Client: The target is serine/threonine-protein kinase BRI1-like protein 2 from Triticinae: MAGIDLSGNSLSQEIPGGLTTLLGLRYLNLSGNHLSGCIPEDIGNLVLLESLDLSQNQLSGEIPPSFAALKAMSALNLSTNDLSGRIPTGSQLQTLVDPSIYSNNPGLCGFPLKDCVNSSDTDAK

The starting antibody Fv, numbered sequentially along each chain, is: VH: DVQLQESGPGLVKPSQSLSLTCSVTGYYIIYGQEWNWIRQFPGNKLEWMGYITGKGNINYNPSLKNRVSITRDTSKNQFFLKLNSVTAEDTARYYCTRRRQSYFYWGQGTLVTVSA VL: DIVMTQSQKFMSTSVGDRVSITCKASQNIFKSLAWYQQKPGQSPKLLIYSATKRHTGVPDRFTGSGSGTDFTLTINNMKSEDLADYFCQQSENRPYTFGAGTKLELK

Predicted structure:
Amino acid sequence: MAGIDLSGNSLSQEIPGGLTTLLGLRYLNLSGNHLSGCIPEDIGNLVLLESLDLSQNQLSGEIPPSFAALKAMSALNLSTNDLSGRIPTGSQLQTLVDPSIYSNNPGLCGFPLKDCVNSSDTDAK
Amino acid sequence: DVQLQESGPGLVKPSQSLSLTCSVTGYYIIYGQEWNWIRQFPGNKLEWMGYITGKGNINYNPSLKNRVSITRDTSKNQFFLKLNSVTAEDTARYYCTRRRQSYFYWGQGTLVTVSA
Amino acid sequence: DIVMTQSQKFMSTSVGDRVSITCKASQNIFKSLAWYQQKPGQSPKLLIYSATKRHTGVPDRFTGSGSGTDFTLTINNMKSEDLADYFCQQSENRPYTFGAGTKLELK
């Protein structure tokens, strides 16, 4: 099984850290739930991931820098969450030029969104 | 740098409400972070009380049984703790914190004593 | 709730020693664990996050290891400034929970 689709459910906890150990995963859709907390820091372990949809949840914090390791990614949707900080850069990730991927996350900045313009807007280290 | 500073009365009478303010500098709280309250009891036990996010989403520790309320004022860049019906068991050092990934960044903490 | 257990409340040690502090989770938390140092009168200071990752500015004598339910903070070449309380914290599930702490003392 290369994909998980749990979209449109009432999942209400954090994304389990154990999800990042499913190294064969190519497709993950958790959109349209009540998931909260941060995107797992080790998400970049899923190097085969081609499609990721975490949209329409209550995810908070920063997009993990390990997103830069997701070199197979062709479809991404993180819209409509409470994410903040600078969007990670990476050769594959920067090919995803549609700003709607990140829309409705007022704290996010950096390509393909508007540049991070001062230290208080970008201080998400 | 992001700085978190707690303020409020250090002494509260039993059965009244405890109210604290966290003032944040160096970051706008309206952005998507978890803005938490954590308390440390005598004997060093730590208890996460809850958080509010930049969009106003709230999660509380169920152990507090609806006594806790966390709110924010984005125009002042502050968030607040209210704990109702306090007893001596609520005596603790109260911290406001910012969650980063799997960990917290802590304010200085303020001691609140509940005593007649 | 996930219970975090630090079985040793006190540990006696000497400068230069290798010290290992353990933390056990009541269920699998994968790598969703942080270690904090707390000195008297101070707020907790982050040492290790995601079980093994050292926070910026933390000396390399501090290392974290483990995953799942069993975690260890190791201090190599213990120094006098390392005398403090040490807490683990899980972030896998709400409510977020902490160990009761381990206090390092000189022999």
């Amino acid at each position: 099984m290369a994909g998980i689709d749990l979209s449109g459910n009432s999942l209400s906890q954090e994304i389990p850290g154990g999800l990042t150990t499913l190294l064969g995963l190519r497709y993950l859709n958790l959109s349209g739930n009540h998931l909260s907390g941060c995107i797992p820091e080790d998400i970049g372990n899923l190097v085969l991931l081609e499609s990721l949809d975490l949209s329409q949840n209550q995810l908070s914090g920063e997009i993990p820098p390990s997103f830069a390791a997701l070199k197979a990614m062709s479809a991404l949707n993180l819209s409509t969450n409470d994410l903040s900080g600078r969007i990670p850069t990476g050769s594959q990730l920067q090919t995803l030029v549609d700003p709607s991927i990140y829309s409705n996350n007022p704290g996010l900045c950096g390509f393909p969104l508007k540049d991070c313009v001062n230290s208080s807007d970008t201080d998400a280290k | 740098d992001v700085q978190l500073q707690e303020s409020g009365p250090g002494l509260v009478k039993p059965s009244q409400s405890l109210s604290l303010t966290c003032s944040v500098t160096g970051y706008y709280i309206i952005y998507g972070q978890e803005w938490n309250w954590i308390r440390q009891f005598p004997g060093n036990k730590l208890e996460w009380m809850g958080y509010i996010t930049g969009k106003g989403n709230i999660n509380y520790n169920p152990s507090l049984k609806n006594r806790v309320s966390i709110t924010r004022d984005t125009s002042k860049n502050q968030f607040f703790l209210k704990l109702n019906s306090v007893t001596a068991e609520d005596t603790a050092r109260y911290y406001c914190t910012r969650r980063r990934q799997s960990y917290f960044y802590w304010g200085q903490g303020t001691l609140v004593t509940v005593s007649a | 709730d996930i219970v975090m257990t630090q079985s040793q409340k006190f540990m006696s040690t000497s400068v230069g020693d290798r010290v290992s502090i353990t933390c056990k989770a009541s269920q699998n938390i994968f790598k969703s664990l942080a270690w904090y140092q707390q000195k008297p009168g101070q707020s907790p200071k982050l040492l290790i996050y995601s079980a093994t990752k050292r926070h910026t500015g933390v000396p390399d004598r501090f290392t974290g290891s483990g995953s799942g339910t069993d975690f260890t903070l190791t201090i190599n070449n213990m120094k006098s400034e390392d005398l403090a309380d040490y807490f683990c914290q899980q972030s896998e599930n709400r409510p977020y929970t902490f160990g009761a702490g381990t206090k390092l003392e000189l022999k």

Consultant: Every structure and effect on binding here is a computed prediction, not a measurement.

Client: Does binding survive VH serine 102 to asparagine plus VL tyrosine 96 to leucine?

Consultant: No, it is predicted to weaken. Ser102 only grazes target Glu41, but Tyr96 hydrogen-bonds to and packs against target Glu14. Leucine cannot make that bond, a possible cause, though the variant has no reliable pose to check.

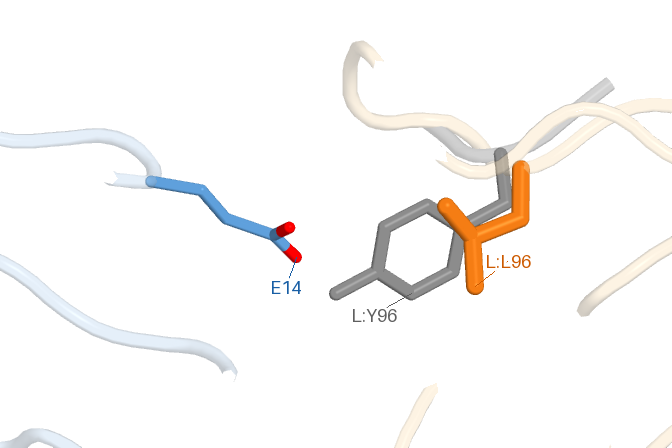
VL tyrosine 96 to leucine beside target Glu14, with the old side chain gray, the new orange and the target blue. Throughout, dashed lines are the polar contacts of just the one model drawn; the text counts only contacts that most of the models share.

Client: Up, down or flat after VH glutamine 33 to glycine and VH glycine 54 to lysine?

Consultant: Sharply down, in the prediction. Gln33 hydrogen-bonds to target Ser84, and the Gly54 backbone to target Asp82. The new arrangement is uncertain, but lysine may crowd that close backbone approach.

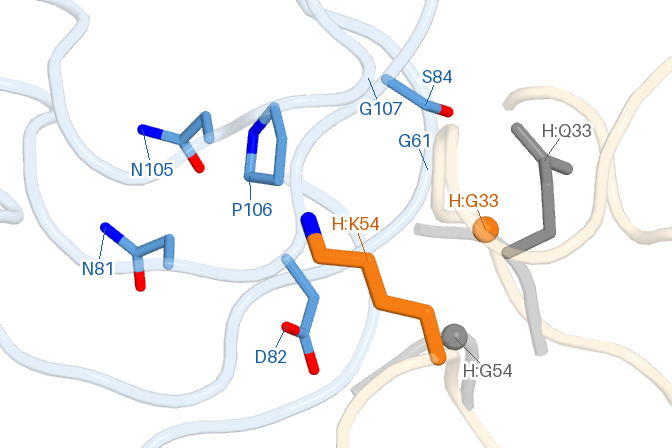
VH glutamine 33 to glycine and glycine 54 to lysine, near target Asp82 and Ser84.

Client: Is binding impaired by VH glycine 32 to serine with VL arginine 94 to lysine?

Consultant: Yes, severely, as modelled. The Gly32 backbone bonds to target Gly61 and Ser84, while Arg94 engages target Ser12, Glu14 and Ser36. Lysine keeps the charge but offers fewer hydrogen bonds. With the variant's placement unresolved, either replacement could be responsible.

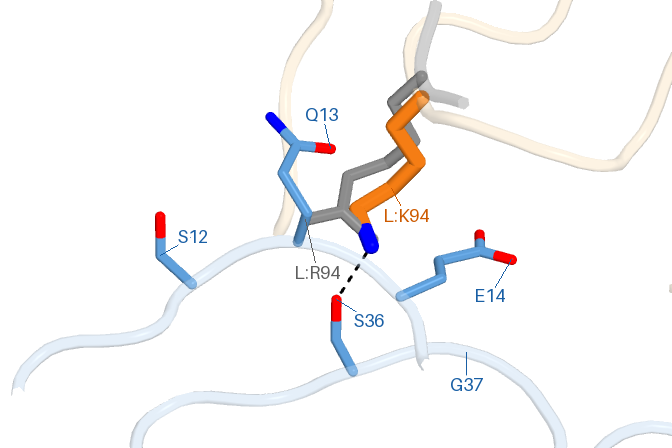
VL arginine 94 to lysine, near target Ser12, Glu14 and Ser36.

Client: What would you expect from VH arginine 99 to lysine, VH tyrosine 103 to histidine and VL lysine 53 to arginine?

Consultant: Expect weaker binding, with no dependable pose. Arg99 forms a salt bridge with target Glu14, which shorter lysine may reproduce poorly. Tyr103 has no lasting contact, and Lys53 just brushes target Glu41.

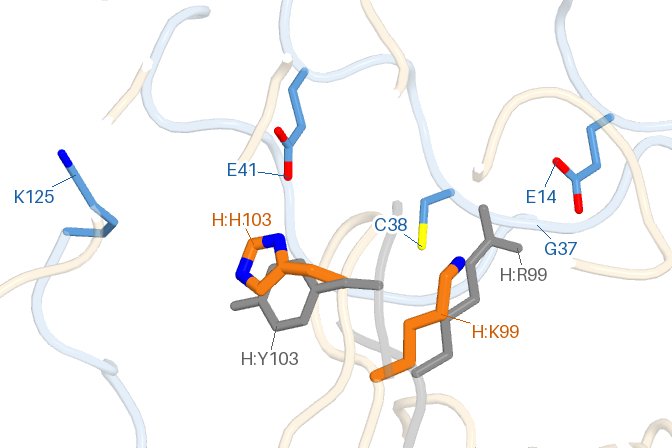
VH arginine 99 to lysine and tyrosine 103 to histidine, with target Glu14 and Glu41.

Client: How do VH tyrosine 31 to tryptophan and VH glycine 54 to arginine alter recognition?

Consultant: Predicted recognition worsens greatly. Tyr31 rests against target Pro106, Gly107 and Asp121, and Gly54 sits against target Asp82. Both replacements add bulk, which may explain why no convincing complex emerges.

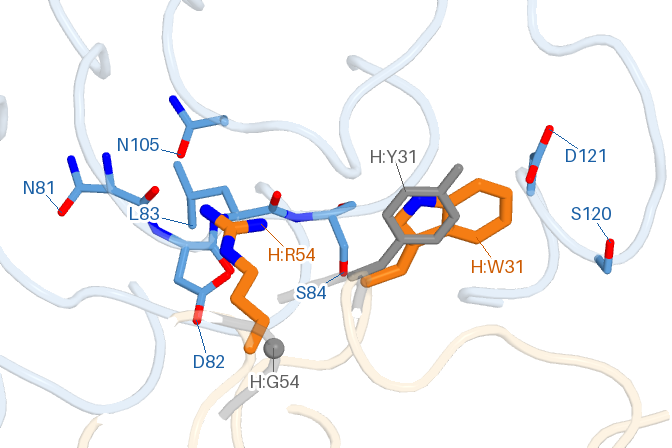
VH tyrosine 31 to tryptophan and glycine 54 to arginine, overlaid on the parent pose near target Asp82 and Asp121.

Client: Is the variant with VH tyrosine 27 to alanine and VH tyrosine 28 to phenylalanine a stronger binder?

Consultant: No, it is predicted to be much weaker. Tyr27 bonds to target Ser84 and lies against target Asp123; Tyr28 skims target Ser120. Alanine probably gives up that packing, though the new contacts are unclear.

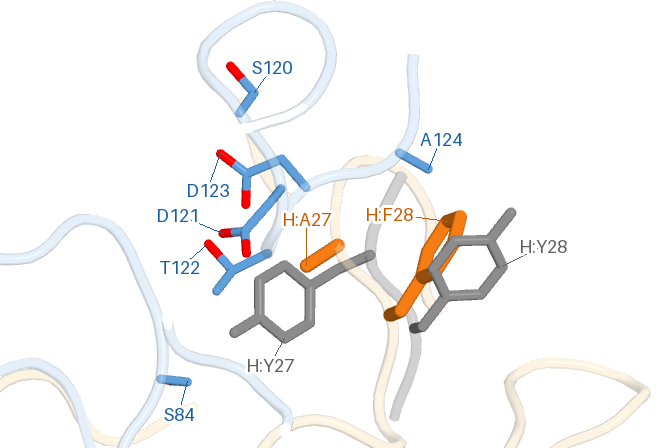
VH tyrosine 27 to alanine and tyrosine 28 to phenylalanine, near target Ser84, Ser120 and Asp123.

Client: Does binding survive VH glycine 54 to arginine, VH arginine 99 to glycine and VL tyrosine 49 to histidine?

Consultant: No, computed binding falls steeply, leaving no trustworthy pose. Glycine cannot keep the salt bridge to target Glu14, and arginine again adds bulk beside target Asp82. Framework residue Tyr49 only grazes target Glu41.

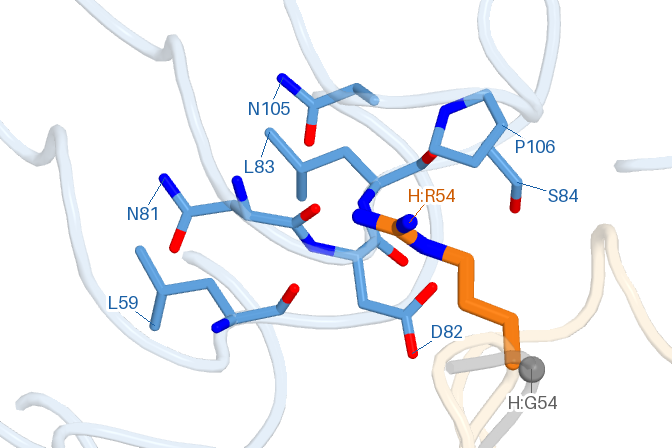
VH glycine 54 to arginine, overlaid on the parent pose near target Asn81 and Asp82.

Client: Up, down or flat after VH arginine 99 to tyrosine and VL phenylalanine 30 to leucine?

Consultant: Far down, by prediction. Tyrosine offers target Glu14 no positive charge, and leucine has less surface than the ring covering target Gly17 and Gly18. Both could matter, but the variant cannot be placed reliably.

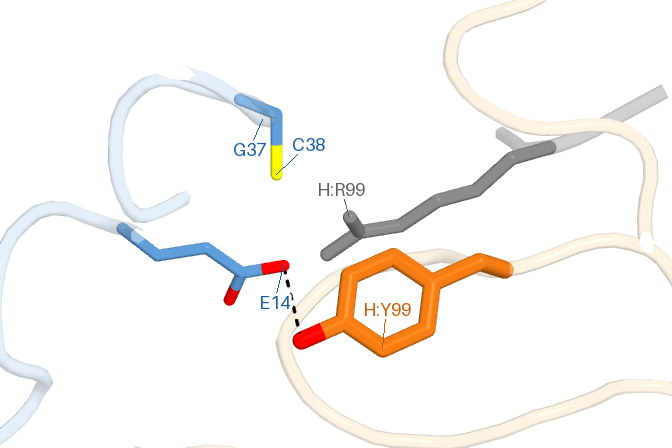
VH arginine 99 to tyrosine, near target Glu14, Gly37 and Cys38.

Client: Is binding impaired by VH tyrosine 27 to phenylalanine, VH glutamine 101 to proline and VL serine 50 to threonine?

Consultant: Yes, heavily, in the model. The original residues hydrogen-bond to target Ser84, the Glu62 backbone and Glu41, respectively. Proline cannot donate a hydrogen bond and may distort CDR-H3, though without a settled pose that is conjecture.

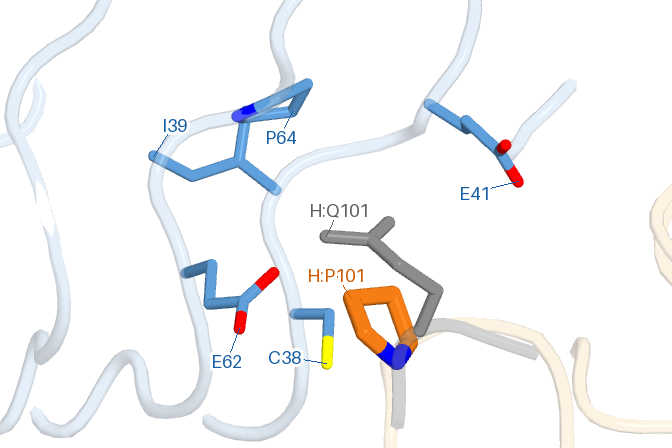
VH glutamine 101 to proline, overlaid on the parent pose near target Glu41 and Glu62.

Client: What would you expect from VH arginine 100 to lysine with VL phenylalanine 30 to asparagine?

Consultant: Expect weaker binding, and an uncertain pose. Lysine may hold target Glu62 less well than arginine's salt bridge does, and small, polar asparagine seems a poor cover for target Gly17 and Gly18.

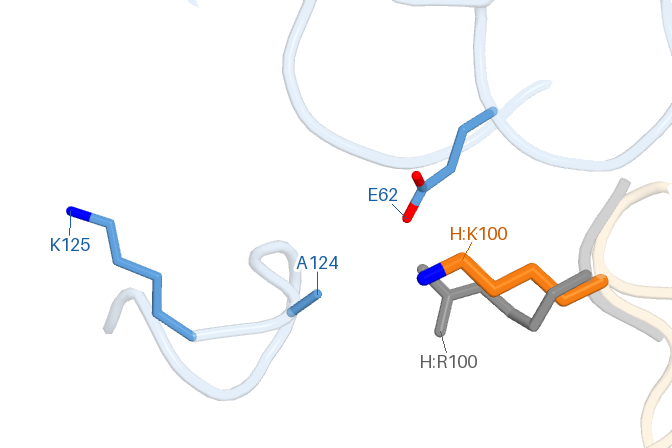
VH arginine 100 to lysine, near target Glu62 and Lys125.

Client: How do VH glycine 56 to glutamate and VL serine 32 to lysine alter recognition?

Consultant: Predicted recognition improves greatly, and this becomes the parent sequence. Neither original residue has a steady contact, nor does Glu56, but the longer Lys32 reaches the target Ile15 backbone with a hydrogen bond. That plausibly helps, although the replacements are not tested separately.

Elsewhere, VH Gln101 gains bonds to the target Ile39 and Glu41 backbones, and the VL Arg94 backbone to target Gln13. Arg94 loses its salt bridge to target Glu14, and VH Glu34 its bond to target Ser60.

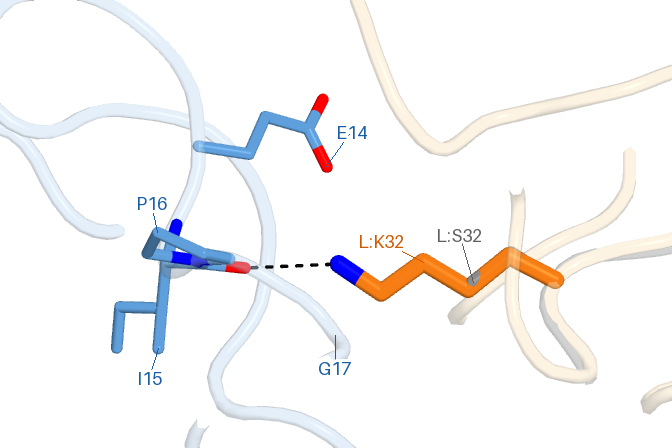
VL serine 32 to lysine, near target Ile15, Pro16 and Gly17.

Client: Is the variant with VL phenylalanine 30 to tryptophan and VL asparagine 93 to glutamine a stronger binder?

Consultant: Yes, it is predicted to be stronger, and both replacements join the parent sequence. Trp30 still covers target Gly17 and Gly18 and extends to Thr21. Glycines leave a helix surface exposed, which probably suits a broad ring. Position 93 brushes target Gln13 either way.

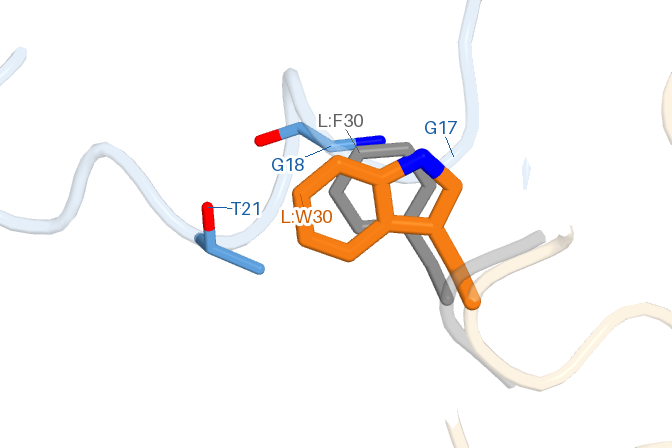
VL phenylalanine 30 to tryptophan, near target Gly17, Gly18 and Thr21.

Client: Does binding survive VH glycine 32 to glutamine plus VL tyrosine 96 to leucine?

Consultant: No, modelled binding weakens greatly. Leu96 loses the bond to target Glu14. Gln32 keeps its backbone bond to target Gly61, but trades the one to Ser84 for packing against Asp82 and Leu83. VH Asn57 gains a bond to target Asp82 as VH Gly54 loses its own, and VH Tyr31 leaves target Pro106. The added side chain may be displacing its neighbours.

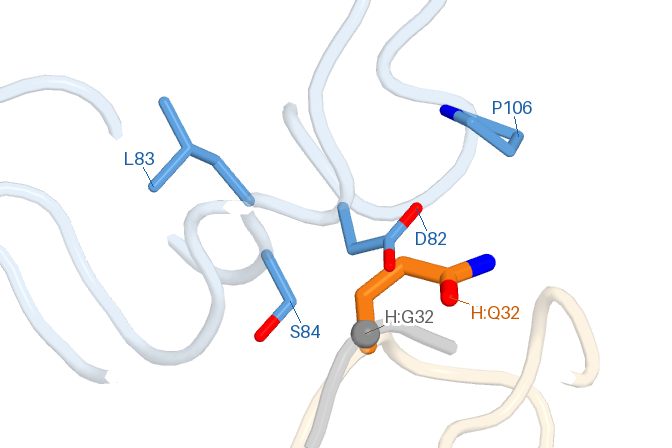
VH glycine 32 to glutamine, near target Asp82, Leu83 and Ser84.

Client: Up, down or flat after VH tyrosine 51 to aspartate and VH glycine 54 to glutamine?

Consultant: Steeply down, as computed, with no credible pose. Tyr51 only skims target Ser36. Even a neutral residue replacing Gly54, beside target Asp82, accompanies a large loss, suggesting limited room, though position 54 never changes alone.

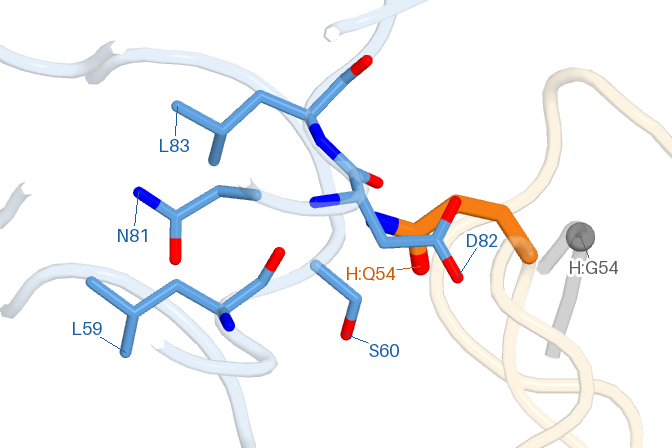
VH glycine 54 to glutamine, overlaid on the parent pose near target Asn81 and Asp82.

Client: Is binding impaired by VH glycine 26 to asparagine, VH arginine 99 to serine and VH glutamine 101 to phenylalanine?

Consultant: Yes, predicted binding suffers badly, and the pose is unresolved. Gly26 scarcely meets target Ala124. Serine cannot form the salt bridge to target Glu14, and phenylalanine may be unsuited to Gln101's place against charged target Glu41.

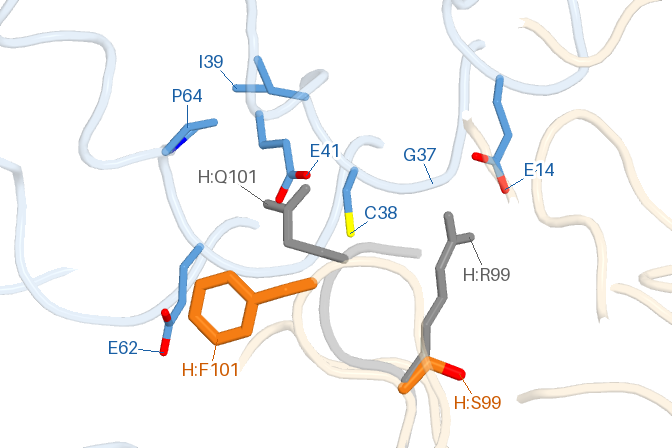
VH glutamine 101 to phenylalanine and arginine 99 to serine, overlaid on the parent pose near target Glu14 and Glu41.

Client: What would you expect from VH tyrosine 27 to threonine, VH tyrosine 51 to serine and VL arginine 94 to glutamine?

Consultant: Expect weaker binding. Thr27 loses target Ser84 and Asp123, and Ser51 loses a light touch on target Ser36. Gln94 keeps the backbone bond to target Gln13, but neither the packing there nor the bond to Ser36. New contacts from VH Arg100 and Gln101 to target Glu62, and from VL Lys32 to target Gly17, apparently do not compensate.

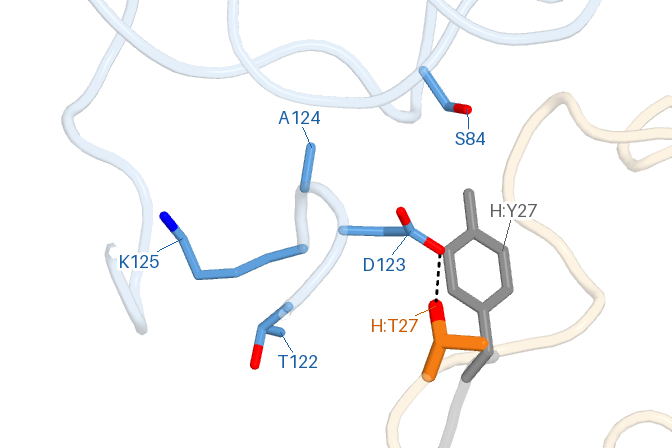
VH tyrosine 27 to threonine, near target Ser84 and Asp123.

Client: How do VH tyrosine 27 to leucine, VH isoleucine 30 to threonine and VH glutamine 33 to valine alter recognition?

Consultant: Predicted recognition improves, and all three are kept. Leu27 still lies against target Asp123, Val33 grazes target Ser60 and Gly61, and position 30 stays without steady contact. Positions 27 and 33 both give up their bonds to target Ser84, so those appear dispensable.

VH Tyr31 leaves target Pro106 and Gly107 to bond with Glu62 and pack against Ser84, while VH Tyr28 settles onto target Ser120. This rearrangement of CDR-H1 may explain the gain, but no single replacement can be credited.

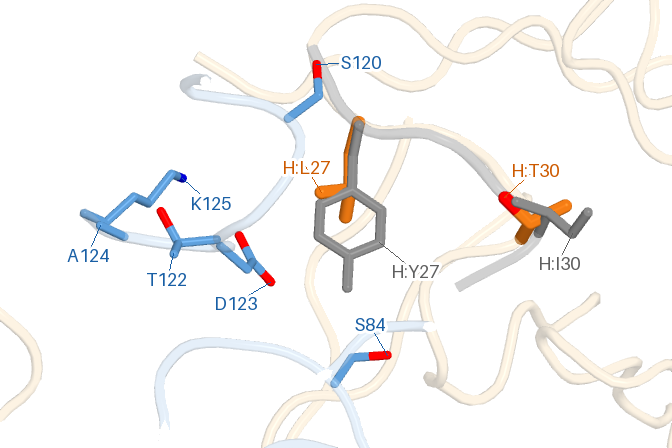
VH tyrosine 27 to leucine and isoleucine 30 to threonine, near target Ser84 and Asp123.

Client: Which design is best overall?

Consultant: That last one, predicted to bind far better than the start, with a confidently modelled interface. It carries VH Leu27, Thr30, Val33 and Glu56, and VL Trp30, Lys32 and Gln93: VH: DVQLQESGPGLVKPSQSLSLTCSVTGLYITYGVEWNWIRQFPGNKLEWMGYITGKENINYNPSLKNRVSITRDTSKNQFFLKLNSVTAEDTARYYCTRRRQSYFYWGQGTLVTVSA VL: DIVMTQSQKFMSTSVGDRVSITCKASQNIWKKLAWYQQKPGQSPKLLIYSATKRHTGVPDRFTGSGSGTDFTLTINNMKSEDLADYFCQQSEQRPYTFGAGTKLELK

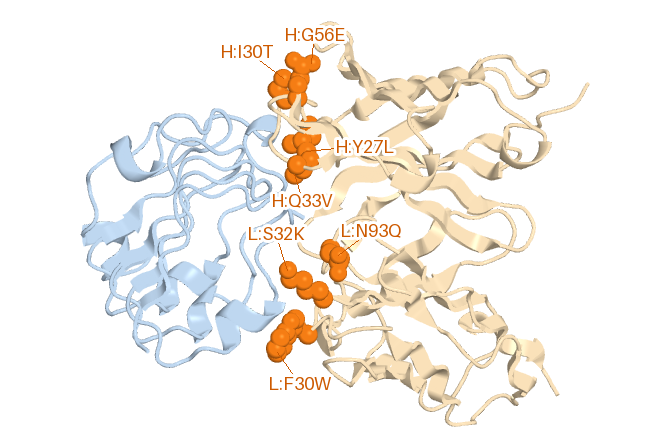
The final complex, target pale blue and binder pale orange, with side chains that differ from the start as orange spheres.

Client: What does this target want from a binder?

Consultant: The predictions favor positive charges facing its acidic residues: VH Arg99 at target Glu14, VH Arg100 at Glu62, VH Arg98 at Asp123 and VL Lys53 at Glu41. They favor hydrogen-bond donors too: VL Tyr96 for target Glu14, VL Arg94 for Ser36, VL Lys32 for the Ile15 backbone, and VH Thr53 and Lys55 around Asn81, Asp82 and Asn104.

For packing, they favor a broad aromatic at VL 30 over the target's Gly17 to Thr21 helix, with VH Tyr31 and Leu27 against target Asp123.

Although every trial combines replacements, the pattern argues against adding side chains at VH Gly32 or Gly54, replacing VH Arg99 even with lysine, shrinking VL 30, or putting leucine at VL 96.